# Fitting a nanobody to a PD(D/E)XK endonuclease domain

The target is a PD(D/E)XK endonuclease domain-containing protein, and the sequence here may cover just one domain of it. The site lies mostly on strands and adjoining loops, where lysines and arginines sit alongside an exposed tryptophan, a tyrosine and an aspartate.

Target sequence: MTQNELSTSTIGRHSELLAMAALLADGWSVSEPTVPEAHDLIAVKGDQSLRIQVKTIKLREKCGRPYYVIRGLKNSGQAYDTTDCDVFIGVVGEHVYMTPCTGLTDYWCGTDEASEKWRYLPLKITEKGAIN

The binder is a 122-residue nanobody, numbered sequentially rather than by an antibody scheme.

Starting sequence: EVQLQASGGGFVQPGGSLRLSCAASGSTFSKYSIGWFRQAPGKEREFVSAIDGGDDPTSYYADSVKGRFTISRDNSKNTVYLQMNSLRAEDTATYYCAPLADDRDPDDDDYWGQGTQVTVSS

The two are predicted to dock like this:
């Protein structure tokens, strides 16, 4: 079964691990629900907490313009809303982005605009950001 | 599945105005981000404008149309509008609307539909 090909579950878990690494680098304490929930992660920093849905970003192209897409739909076809999670974290390659959950079917931006429209979360820990 | 229909094209003199409509049948259109695209004969299809889904959407414009075109939506009518002012001959094209993020292949023959023709000439 698991020959030399990565399964969808492995790809999704890889994205979750990168999201957790980025959240740790940004100073969050990170936990996972013990049973399936509408969010994949809970992150806590001080008195802030976030319920987080992690998505592998899809790279799409329309009329020669590349876009990153976070799909805001459940398998049922229903959109995630604020009763499900507070934010999405989208992962593409080594890049991790965060954007609020606002009930949309899709969250998109041009690949060159992603760090302006969404919050970029670096994977590396810096000496300035690694205190406490 | 959302089905989109572009309409409102026509003939107009330079400096004139037109309002295009992109209407949907069925489904939760208000949650989709919608884009306008155009294609002049012999040229590739190009991006014109886009609007995010939701009740307080952000609007986006190609540099060539900023200040002249305004995109808006009326979610109660499942419709996105493109108000085109100060039209120029280079705006002559067939205009299409499409969702910005779907899994369909935009190179499929039927993806874009028939569009709506805008012709700007004196």
């Amino acid at each position: 079964m698991t020959q030399n090909e990565l399964s969808t579950s492995t790809i999704g878990r890889h994205s979750e691990l990168l999201a957790m690494a980025a959240l740790l680098a940004d100073g969050w304490s990170v936990s996972e629900p013990t049973v399936p929930e509408a969010h994949d992660l809970i992150a806590v920093k001080g008195d802030q907490s976030l319920r987080i849905q992690v998505k592998t970003i899809k790279l799409r192209e329309k009329c020669g313009r590349p876009y990153y897409v976070i799909r805001g739909l459940k398998n049922s076809g229903q959109a995630y809303d604020t009763t499900d999670c507070d934010v999405f974290i989208g992962v593409v390659g080594e890049h991790v982005y965060m954007t609020p959950c606002t009930g949309l079917t899709d969250y998109w931006c041009g690949t060159d605009e992603a760090s302006e429209k969404w919050r970029y979360l670096p994977l590396k820990i810096t000496e300035k950001g690694a205190i406490n | 599945e959302v089905q989109l229909q572009a309409s409102g094209g026509g003939f107009v003199q330079p400096g004139g105005s037109l309002r295009l409509s992109c209407a949907a049948s069925g489904s939760t259109f208000s949650k989709y981000s919608i884009g306008w695209f155009r294609q002049a004969p012999g040229k590739e299809r190009e991006f014109v404008s886009a609007i995010d889904g939701g009740d307080d959407p952000t609007s986006y414009y190609a540099d060539s149309v900023k200040g002249r075109f305004t995109i808006s939506r009326d979610n109660s009518k499942n419709t996105v509008y493109l108000q085109m002012n100060s039209l120029r001959a280079e705006d002559t094209a067939t205009y299409y609307c499409a969702p910005l993020a779907d899994d369909r292949d935009p190179d499929d023959d039927d993806y874009w539909g028939q569009g709506t023709q805008v012709t700007v000439s004196s």

At the outset, the binder's CDR1 runs along target residues Gly103 to Asp106, CDR2 meets target Trp108 and Lys117, and CDR3 reaches target Lys58, Arg60, Lys62 and Arg71. The framework adds contacts around target Cys63. Each swap is made on the best sequence so far, the working design. All structures and binding effects here are computed, so they are plausible estimates rather than measurements.

## A101D

Following A101D, the target is predicted to be bound less well than by the starting design. Ala101 in CDR3 rests against target Asp106, and the aspartate variant cannot be placed reliably. Bringing two carboxylates together may be costly in this version of the loop.

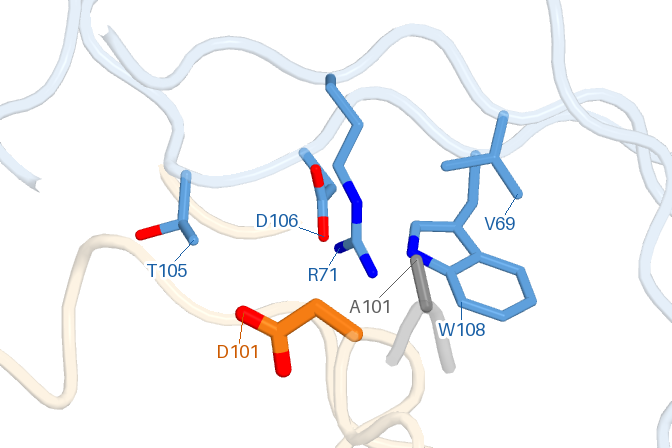
A101D is shown with the old side chain in gray, the new one in orange, and target residues including Arg71 and Asp106 in blue. The close-ups each come from a single predicted structure, whose polar contacts are dashed; a bond that most other predictions lack is treated as absent in the text.

## G53L

Given G53L, the design is expected to fall far short of the working design. Gly53 in CDR2 just grazes target Leu104. The leucine variant has no dependable pose, but there may be little room here, or the loop may need a backbone conformation that favors glycine.

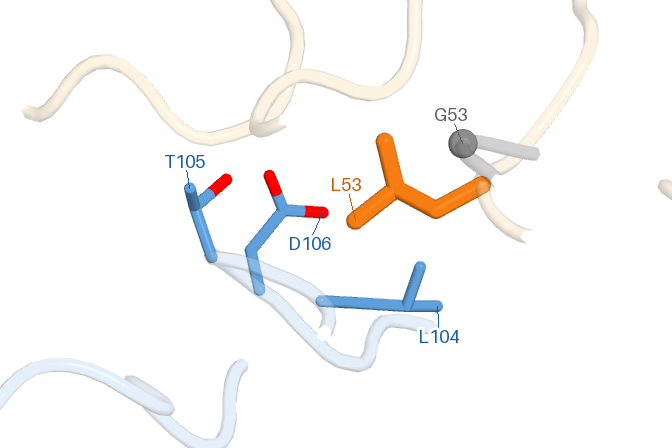
G53L is laid onto the earlier pose beside target Leu104, Thr105 and Asp106.

## G53S

The predicted effect of G53S on binding is negative. Serine puts only a small polar group where glycine skirted target Leu104, yet the binding geometry becomes uncertain. The loss is milder than with leucine, which would fit a penalty that grows with bulk.

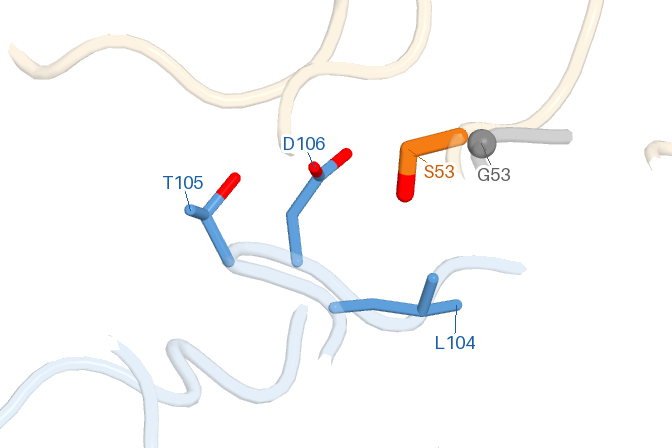
G53S is shown with target Leu104, Thr105 and Asp106.

## Y111D

According to the prediction, Y111D binds far worse than the working design. Tyr111, at the end of CDR3, lies against target Lys62 and hydrogen-bonds to it. Aspartate could in principle pair with that lysine, but no convincing arrangement emerges. Charge seems a poor substitute for a ring that can cover the lysine's aliphatic stem.

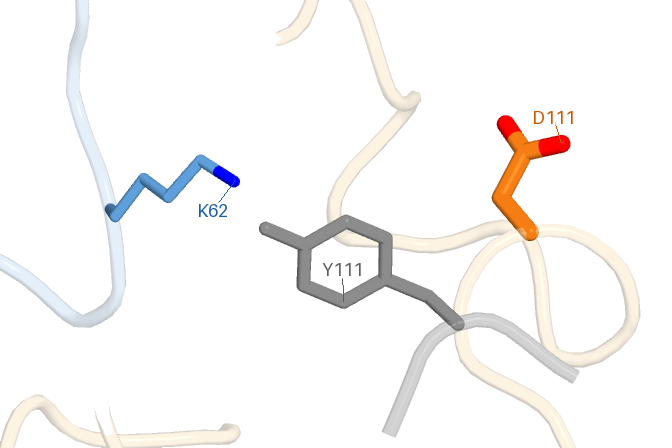
Y111D is shown with target Lys62.

## Y111W

For Y111W, computed binding deteriorates sharply relative to the working design. Tryptophan keeps an aromatic face for target Lys62, but it is bulkier and lacks the phenolic hydroxyl. Without a trustworthy pose, we can only infer that aromatic character alone is insufficient.

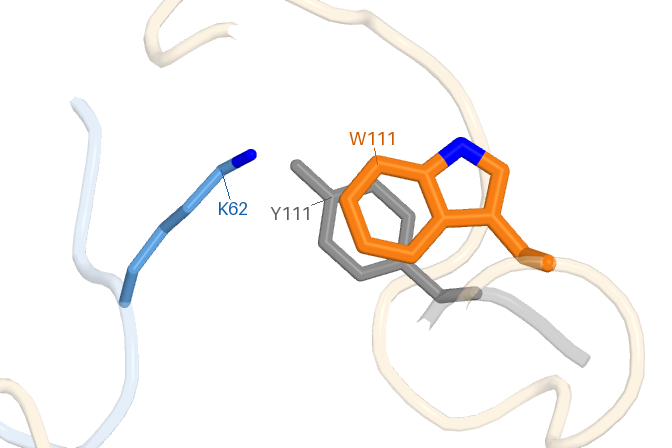
Y111W appears beside target Lys62.

## K31Q

With K31Q, the binder's modelled hold on the target is about unchanged. Lys31 in CDR1 hydrogen-bonds to the backbone of target Gly103 and leans on target Leu104 and Thr105. Glutamine retains only the Thr105 contacts, including the hydrogen bonds made by its main chain, and binder Ser33 loses its bond to target Asp106. The surviving backbone pairing may explain the tolerance. Lys31 stays.

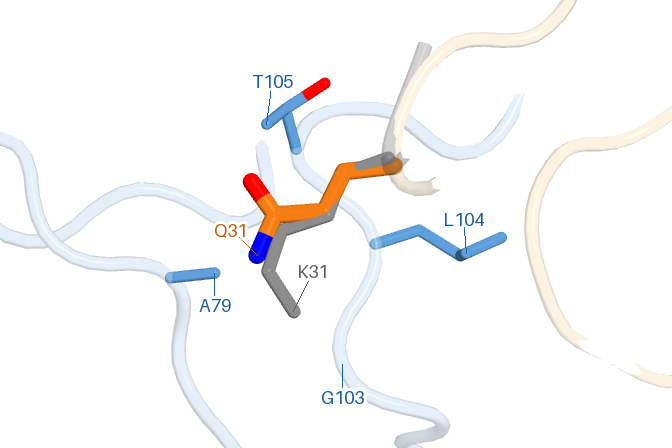
K31Q is shown with target Ala79, Gly103, Leu104 and Thr105.

## L100K

Following L100K, the target is predicted to be bound far more weakly. Leu100 in CDR3 sits against target Trp108, while its backbone hydrogen-bonds to target Lys62. The lysine variant finds no clear placement, plausibly because it trades a hydrophobic contact for a positive charge on an already basic surface.

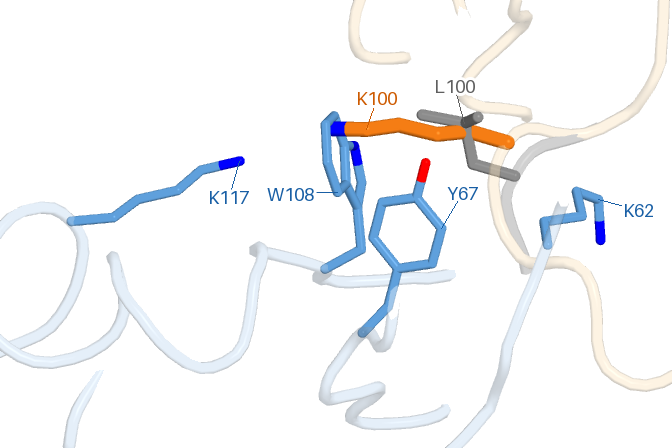
L100K is laid onto the earlier pose among target Lys62, Tyr67, Trp108 and Lys117.

## Y111G

Given Y111G, the design is expected to bind less well than the working design. Glycine removes both the ring and the hydroxyl that engaged target Lys62, and the pose is unresolved. It costs less than aspartate or tryptophan, so an ill-suited side chain may be more disruptive here than none.

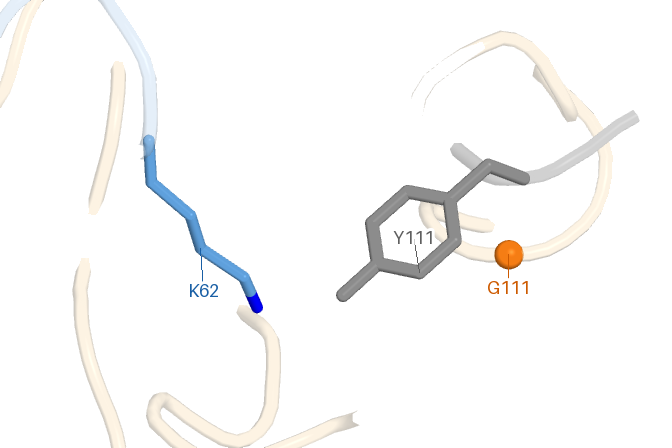
Y111G is shown with target Lys62.

## S33T

The computed effect of S33T on binding is strongly negative. Ser33 in CDR1 hydrogen-bonds to target Asp106 and Trp108 and nestles against the indole. Threonine keeps the hydroxyl but yields no reliable complex, suggesting that its extra methyl does not fit this spot.

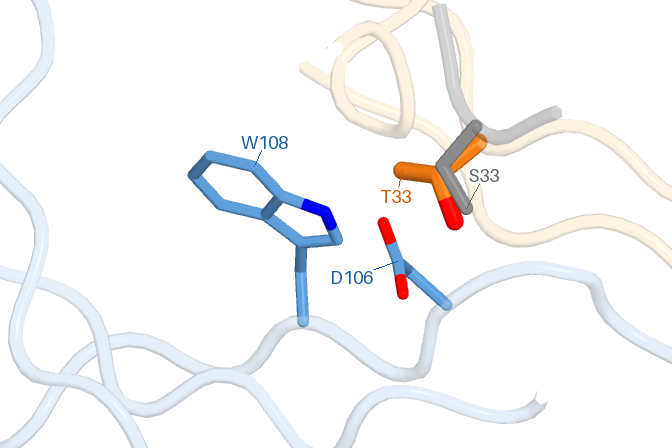
S33T is shown with target Asp106 and Trp108.

## D102S

According to the prediction, D102S binds far worse than the working design. Asp102 in CDR3 only brushes target Arg60 and Lys62, and the variant's pose is uncertain, so direct contacts do not explain the loss. The aspartate may shape the loop or attract the basic surface from a distance.

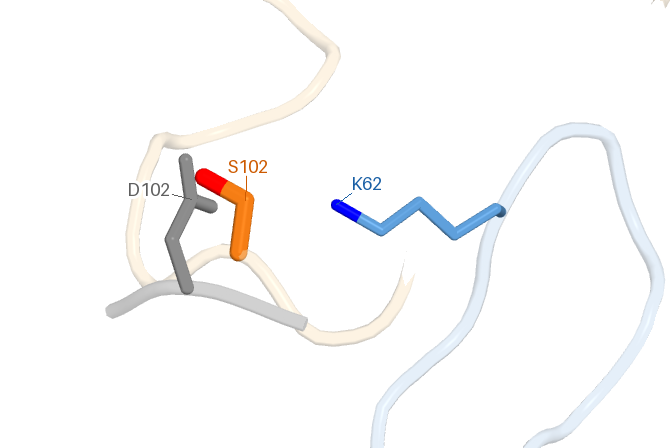
D102S appears with target Lys62.

## L100M

For L100M, predicted binding improves on the working design. Methionine keeps leucine's contact with target Trp108, while the backbone hydrogen bond moves from target Lys62 to Tyr67. An unbranched side chain that, unlike lysine, stays nonpolar may let CDR3 settle more comfortably. L100M is carried forward.

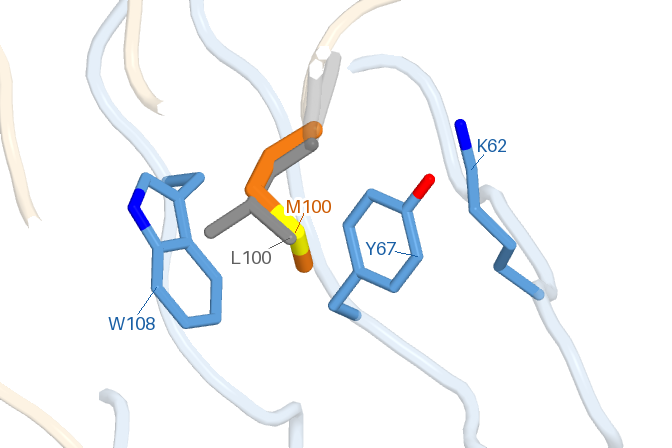
L100M is shown with target Lys62, Tyr67 and Trp108.

## S33V

With S33V, the modelled hold on the target loosens greatly. Valine still touches target Trp108 but loses serine's hydrogen bonds to it and to target Asp106. Binder Ala50 and Asp52 also lose their contacts with that tryptophan, although binder Tyr60 gains a bond to its backbone. Valine and threonine both branch at the beta carbon, so shape may matter as well as the missing hydroxyl.

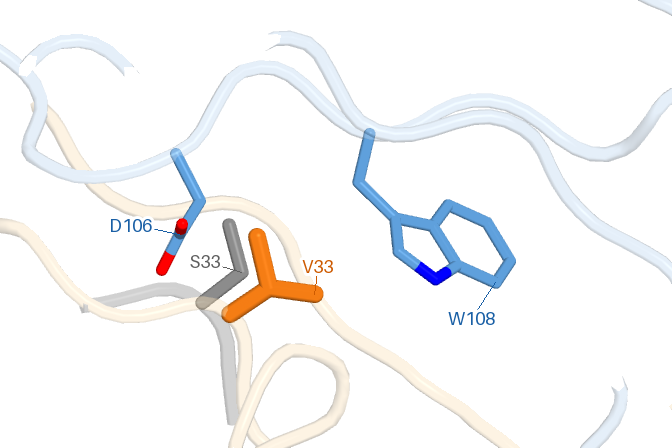
S33V is shown with target Asp106 and Trp108.

## D102E

Following D102E, the target is predicted to be bound less well. Binder Asp102 makes only glancing contact with target Arg60, and glutamate finds no consistent partner. The contacts again explain little, but since the charge is preserved, aspartate's shorter reach probably matters, perhaps within the loop itself.

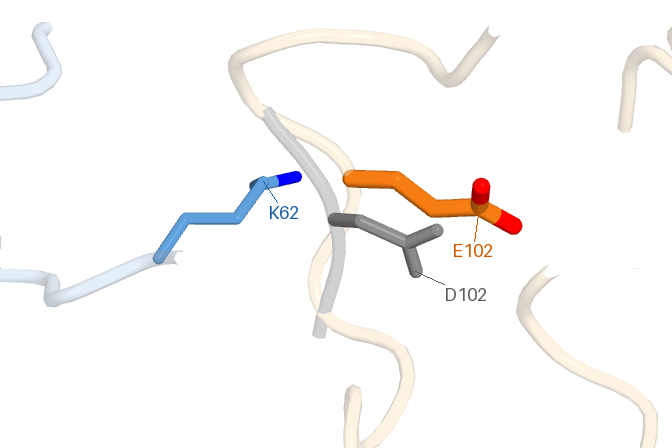
D102E is shown with target Lys62.

## G53V

Given G53V, the design is expected to bind far more weakly than the working design. A branched side chain replaces glycine's faint touch on target Leu104, and no settled pose results. As with leucine and serine, crowding or backbone strain in CDR2 is a reasonable guess.

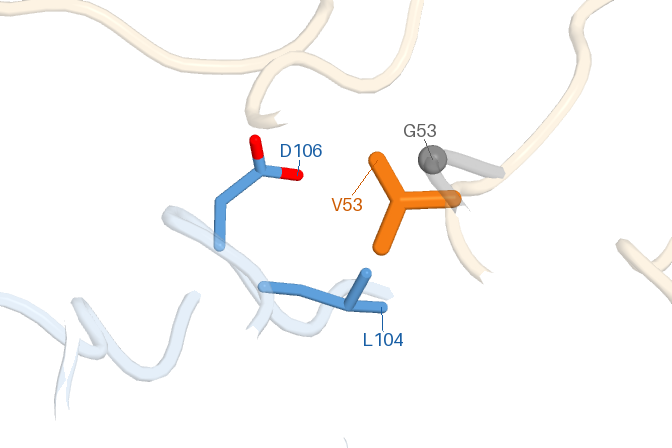
G53V is laid onto the earlier pose near target Leu104 and Asp106.

## A101Y

The predicted effect of A101Y on binding is negative. In the working design, Ala101 touches target Val69 and Asp106, and its backbone bonds to target Arg71. Tyrosine gives up that bond, keeps the packing, spreads over target Lys58, Arg60 and Arg71, and hydrogen-bonds to the lysine. Meanwhile, binder Tyr32 leaves target Thr105, and binder Ser33 loses its backbone bond to target Asp106. The ring may win its contacts at the expense of CDR1.

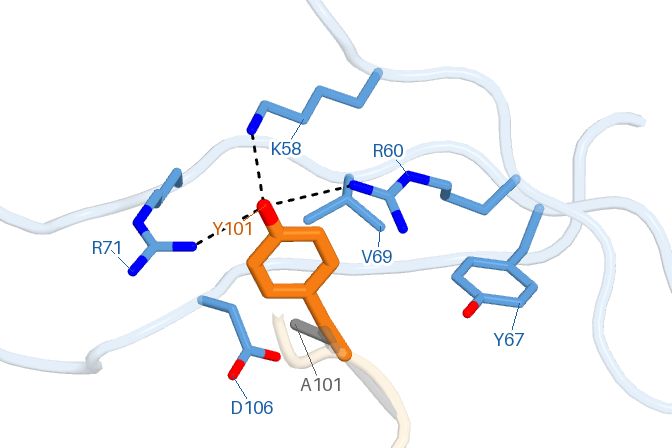
A101Y is shown among target Lys58, Arg60, Tyr67, Val69, Arg71 and Asp106.

## A101D

According to the prediction, A101D now binds better than the working design. Aspartate keeps alanine's packing against target Val69 and Asp106 and replaces the backbone bond with salt bridges to target Arg60 and Arg71. Binder Met100 also settles against target Tyr67, and binder Pro106 and Tyr111 pick up packing against target Lys62.

The same swap was unfavorable next to binder Leu100. Only Met100 distinguishes the two backgrounds, so it presumably positions the loop to let the carboxylate reach the arginines. A101D joins L100M in the working design.

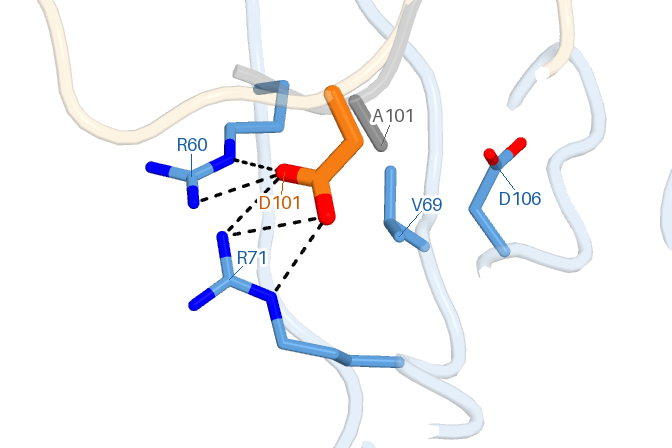
A101D is shown with target Arg60, Val69, Arg71 and Asp106.

## Y32M

For Y32M, computed binding improves relative to the working design. Both side chains at this CDR1 position rest on target Thr105, and binder Lys31 stops packing against that threonine. The contacts do not explain the gain, though flexible methionine may fit more easily than a rigid ring. Y32M is kept.

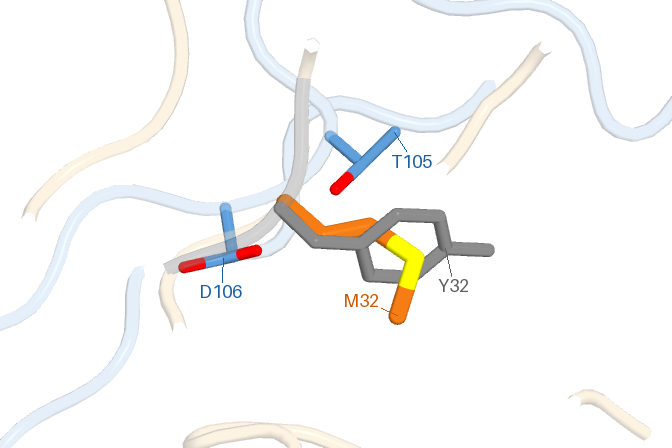
Y32M is shown with target Thr105 and Asp106.

## The resulting design

The best design is Y32M+L100M+A101D. It is predicted to bind far better than the starting nanobody, with a confidently modelled interface.

Final sequence: EVQLQASGGGFVQPGGSLRLSCAASGSTFSKMSIGWFRQAPGKEREFVSAIDGGDDPTSYYADSVKGRFTISRDNSKNTVYLQMNSLRAEDTATYYCAPMDDDRDPDDDDYWGQGTQVTVSS

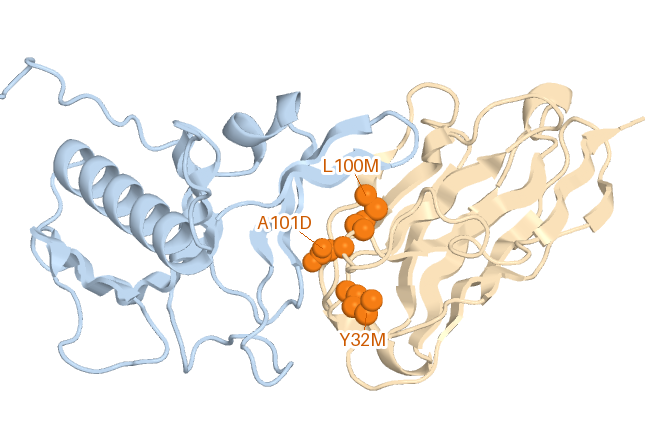
The whole final complex shows the target in pale blue and the binder in pale orange, with side chains that differ from the start as orange spheres.

## What this target wants from a binder

The predictions favor a CDR3 with a flexible hydrophobic residue followed by acids. Binder Met100 lies against target Tyr67 and Trp108, Asp101 pairs with target Arg60 and Arg71, and Asp103 adds a salt bridge to the latter. The gain from binder Asp101 appears with Met100 and not with Leu100, so the two belong together. Binder position 102 favors aspartate despite its sparse contacts, and position 111 favors tyrosine against target Lys62.

In CDR1, they favor methionine at 32 and a small, unbranched serine at 33 bonding to target Asp106. Binder position 31 holds target Thr105 through its backbone and accepts lysine or glutamine. Binder Ala50, Asp52 and Tyr60 surround target Trp108, with the last two also reaching target Lys117, while framework Phe37, Arg45, Phe47 and Trp112 cover target Lys62, Cys63 and Arg65. None of these supporting positions is varied, so their preferences remain open.

The predictions argue against replacing binder Gly53, beta branching at 33, positive charge at 100, a bulky ring at 101, and even conservative changes at 102 or 111.